The target is D,D-heptose 1,7-bisphosphate phosphatase from Bacillales, an enzyme that removes a phosphate from a sugar. The site is a helical surface flanked by loops, one of them rich in glycine, cysteine and histidine, and the binder is a 112-residue nanobody. Every structure and binding outcome here is computed rather than measured.

Target sequence: MKAFFLDRDGVINESHHVNRAKDLVLLPGVPEAIRMLGELGYETFVVTNQGGVGLGYMTKRDLERIHRYMKQLIEEGGGKLREIRACIHKPRHGCGCRKPKPGMLLDLIMRYDIDRTQSFMVGDRDVDIEAGQAASVRAVFIGEKAPAGIEPDFVYPSLYEAVKELHNQGILQA

Starting nanobody: EVQLVESGGGLVQAGGSLRLSCVASGIIIEDYLIAWYRQPPGNERDWVATILLGKTLEADSVKGRFTVSRDNAKNTLYLQMNSLEPEDTATYYCWDYEDDIWGQGTLVTVSS

Numbering runs sequentially along each chain, without an antibody scheme. At the start, the binder's Y37, W95, D100 and W102 gather around the target loop containing H89 through C97. Its L33, W47, T50, L52, L57 and Y97 cover the target helix from P102 to R111. This design is the first running best.

Is binding to the target lower or higher after L52Y+G54D+Y97F+D100N?

Prediction: Lower. Without its hydroxyl, binder residue 97 loses a hydrogen bond to target R85, and it also leaves M104. Binder N100 keeps the hydrogen bond to target H93 but not the one to H89. With four substitutions together, none can take the blame alone.

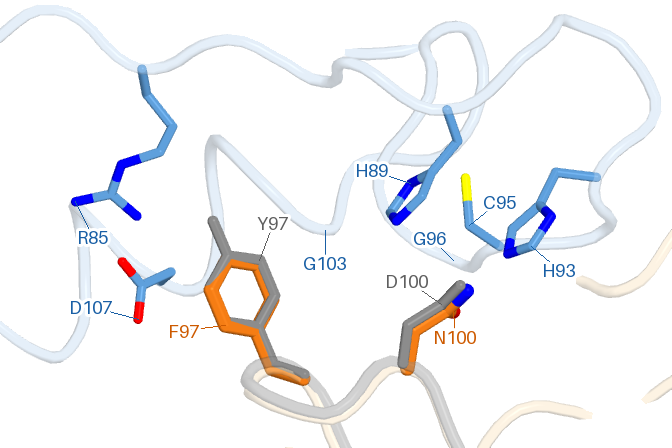
Y97F and D100N near target R85, H89, H93 and D107, with old side chains gray, new ones orange and target residues blue. The close-ups each come from a single predicted structure, whose polar contacts are dashed; the text goes by what most predictions agree on, which may be fewer bonds.

Following L52G, how does the candidate compare with the running best?

Prediction: It binds worse. The leucine in CDR2 rests against target M110 and R111, whereas glycine only grazes M110. Neighboring binder residues pick up contacts there, but these apparently cannot replace the missing hydrophobic side chain.

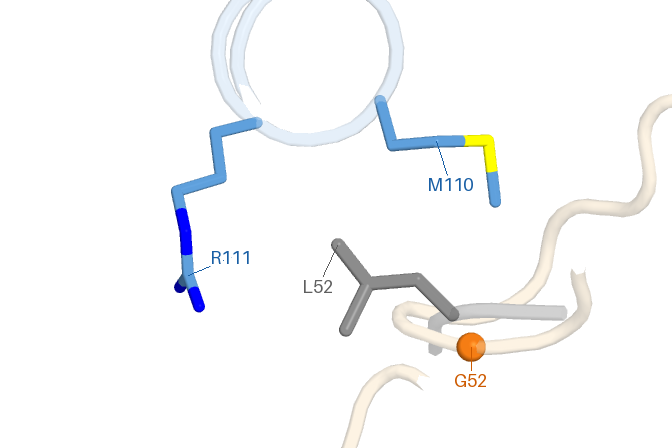
L52G beside target M110 and R111.

Does D100N alone raise, lower or preserve binding?

Prediction: It raises it. In CDR3, asparagine lies against target H89 and C95 and hydrogen-bonds to H93, as aspartate does, but gives up the hydrogen bond to H89. The contacts do not explain the gain, though a neutral amide may cost less to remove from water than a carboxylate. D100N is carried forward.

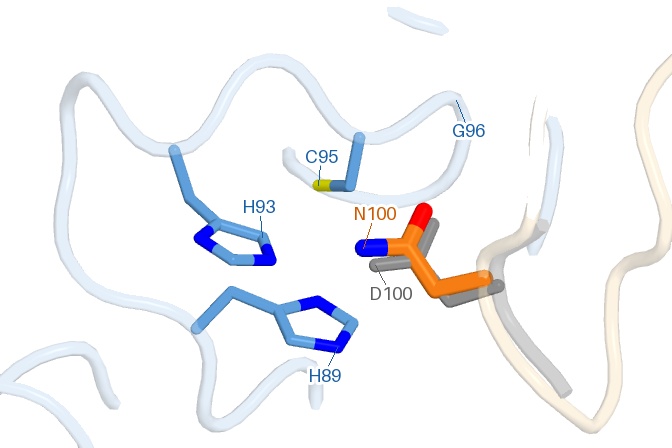
D100N among target H89, H93, C95 and G96.

Is binding lower or higher after L33I?

Prediction: Much lower. Leucine in CDR1 leans on target D107, and with isoleucine the nanobody has no reliable placement. The two side chains are equal in size, so shape is the likely cause: isoleucine branches right beside the backbone.

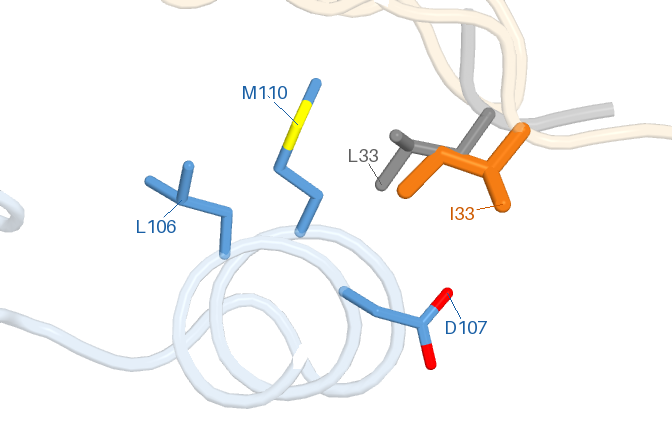
L33I near target L106, D107 and M110.

Following W95S, how does the candidate compare with the running best?

Prediction: It binds far worse. The CDR3 tryptophan covers target G96, C97 and G103, where the glycines leave backbone exposed for a flat ring to lie on. Small, polar serine presumably cannot fill that space, and no convincing complex emerges.

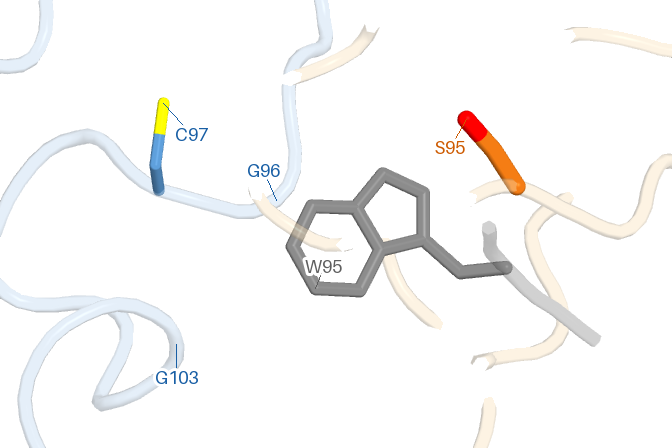
W95S beside target G96, C97 and G103.

Does L33Y+K55E+W95I+N100L raise, lower or preserve binding?

Prediction: It lowers it sharply. Binder K55 forms a salt bridge with target D113, which glutamate would be expected to repel. The candidate also surrenders the ring at 95 and the amide at 100, and adds a larger, more polar group at 33. Its position on the target is uncertain, and these effects cannot be separated.

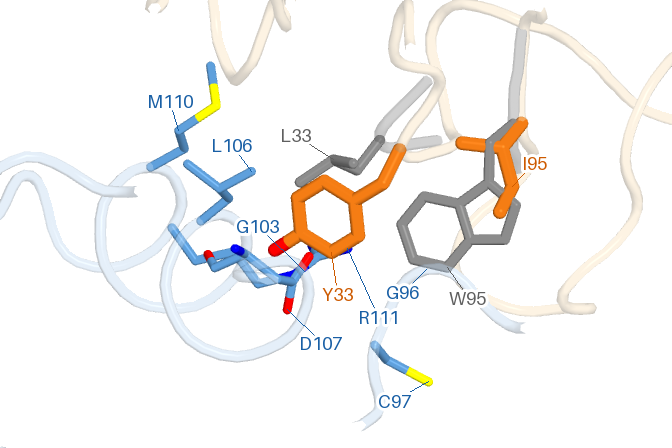
L33Y and W95I, laid onto the earlier design's pose, near target G96, C97, L106 and D107.

Is binding lower or higher after N100R?

Prediction: Much lower. Asparagine fits against target H89, H93 and C95, while arginine leaves the binding arrangement unresolved. Since aspartate also sits there, this loop seems to accept a short polar group more readily than a long, positive one.

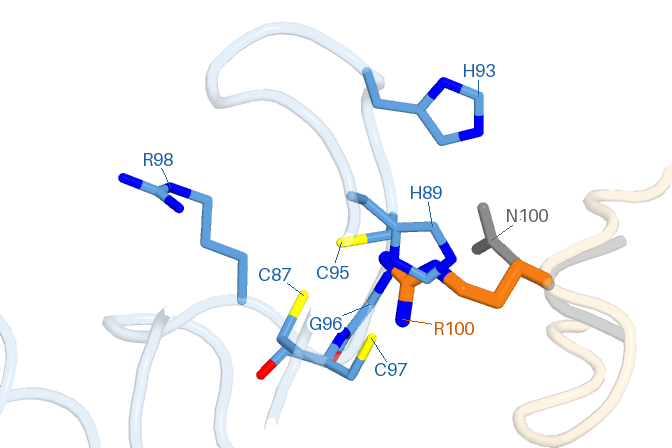
N100R, laid onto the earlier design's pose, near target H89, H93, C95 and R98.

Following W95M, how does the candidate compare with the running best?

Prediction: It binds far worse. Methionine, like serine, yields no trustworthy complex. Hydrophobicity alone therefore seems insufficient over target G96, C97 and G103, where a flexible chain lacks tryptophan's broad, rigid face.

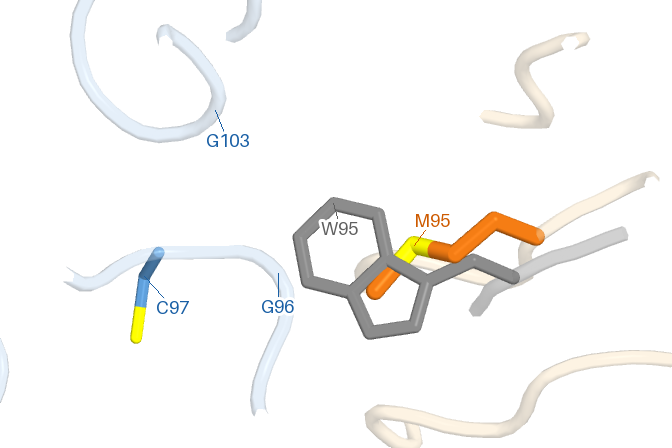
W95M next to target G96, C97 and G103.

Does L52I raise, lower or preserve binding?

Prediction: It lowers it greatly. Isoleucine keeps target M110 but trades R111 for I109. Binder K55 loses its salt bridge to target D113, while binder E98 gains one to target R111. The altered branching appears to shift the nanobody into a less favorable fit.

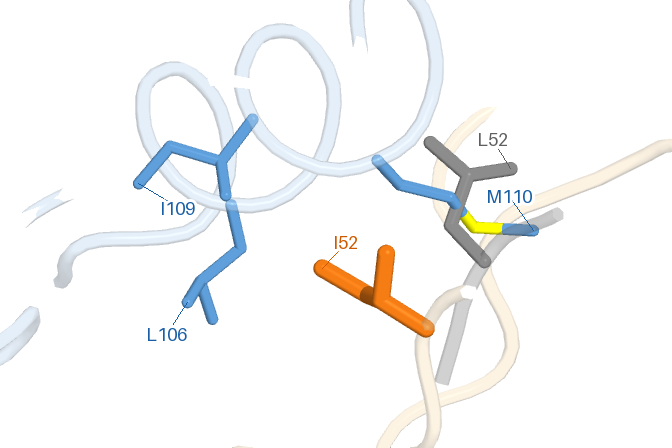
L52I near target L106, I109 and M110, with the old binder laid onto the new pose.

Is binding lower or higher after L33F?

Prediction: Higher. Phenylalanine keeps the contact with target D107 and extends to L106. Covering more of the helix's hydrophobic surface plausibly outweighs the contacts that binder W95 and Y97 lose with target G103. L33F joins D100N in the running best.

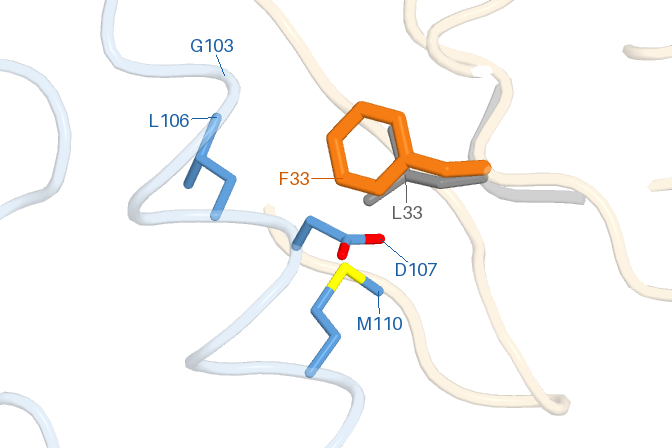
L33F among target G103, L106, D107 and M110.

Following F33L+L52I+Y97W+N100D, how does the candidate compare with the running best?

Prediction: It binds far worse. It undoes both accepted substitutions, repeats the unfavorable L52I, and removes the tyrosine hydroxyl that bonds to target R85. No dependable placement results, and the tryptophan at 97 cannot be judged separately.

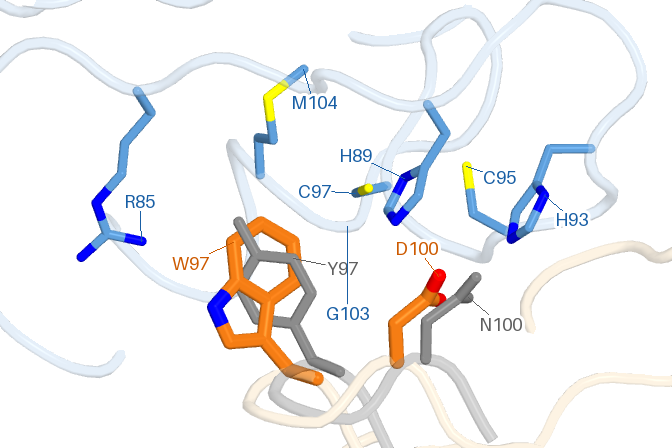
Y97W and N100D near target R85, H89, H93 and M104.

Does F33H+L52K+W95H+Y97E raise, lower or preserve binding?

Prediction: It lowers it steeply. Hydrophobic and aromatic side chains that cover target G96, C97, M104, L106 and M110 all become more polar or charged, and the candidate finds no clear seat. Lost nonpolar packing is a reasonable explanation for the group as a whole.

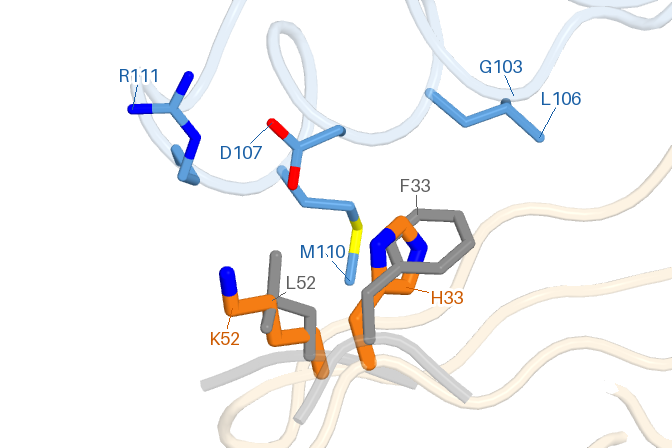
L52K and F33H near target L106, D107, M110 and R111.

Is binding lower or higher after L52Y alone?

Prediction: Neither; essentially the same. Tyrosine stays against target M110 and replaces leucine's packing against R111 with a hydrogen bond. Alongside glycine and isoleucine, this suggests that position 52 needs to reach both residues. The running best keeps leucine.

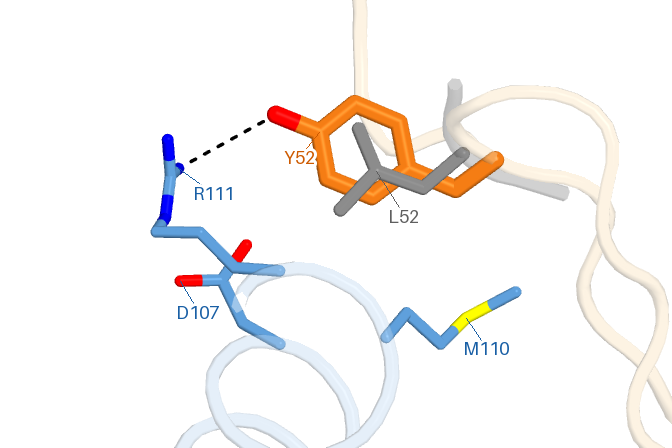
L52Y beside target D107, M110 and R111.

Following I28S+Y32R+I34M+L53Q, how does the candidate compare with the running best?

Prediction: It binds better. The three CDR1 positions make no lasting contact with the target before or after, and glutamine at 53 drops leucine's faint touch on target R111. Binder E44 also loses a salt bridge to target K101. The contacts do not account for the gain; an indirect effect on loop shape is possible. All four substitutions are carried forward, with none individually credited.

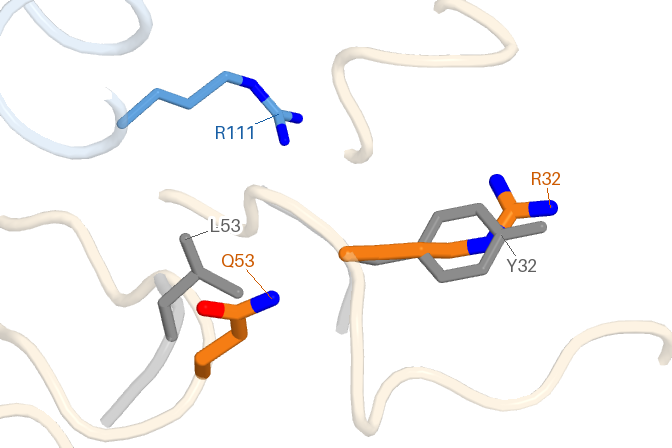
L53Q and Y32R shown with target R111.

Does L57W raise, lower or preserve binding?

Prediction: It lowers it. Leucine in CDR2 touches target M110 and R116, and tryptophan adds L106, I109 and A135. Binder F33, however, loses a contact with target M110 that it has in the running best. The bulkier ring may disturb neighboring packing by more than its extra reach repays, and leucine stays.

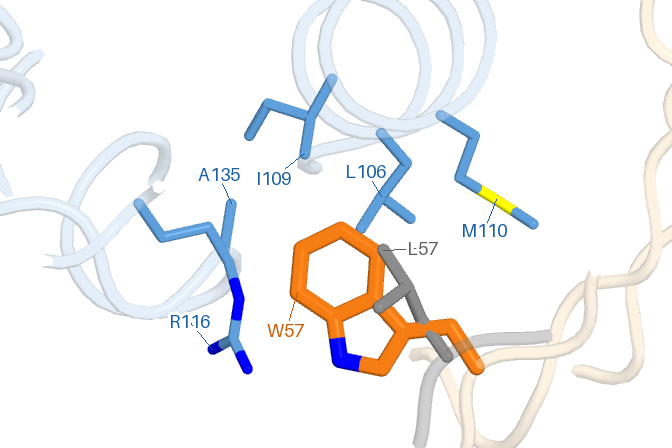
L57W among target L106, I109, M110, R116 and A135.

The best design overall carries I28S+Y32R+L33F+I34M+L53Q+D100N. It is predicted to bind far better than the start, with a confidently modelled interface.

Final nanobody: EVQLVESGGGLVQAGGSLRLSCVASGISIEDRFMAWYRQPPGNERDWVATILQGKTLEADSVKGRFTVSRDNAKNTLYLQMNSLEPEDTATYYCWDYEDNIWGQGTLVTVSS

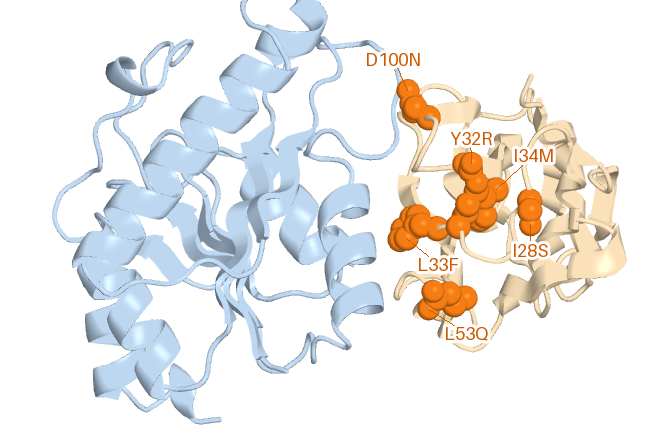
The whole final complex, with the target pale blue, the binder pale orange and side chains that differ from the start as orange spheres.

What, then, does this target want from a binder? Along the helix, the predictions favor hydrophobic side chains of a particular shape. Binder position 33 does best with phenylalanine over target L106, D107 and M110. Position 52 takes leucine or tyrosine against target M110 and R111, and position 57 prefers leucine to tryptophan. At the loop, the predictions favor binder W95 lying over target G96 and C97, and a short, neutral asparagine at 100 bonding to target H93.

Other modelled contacts look worth keeping, though no single substitution tests them. Binder Y97 bonds to target R85, and binder K55 pairs with target D113. In the framework, Y37 and W102 bond to the target loop's backbone, D60 bonds to target S136, and W47 covers target P102, L106 and A134.

The predictions argue against isoleucine at 33 or 52, glycine at 52, smaller replacements for W95, arginine at 100, and making the hydrophobic face broadly polar. They leave room for gains from CDR residues outside the interface, and within it they favor a close fit over simply touching more of the target.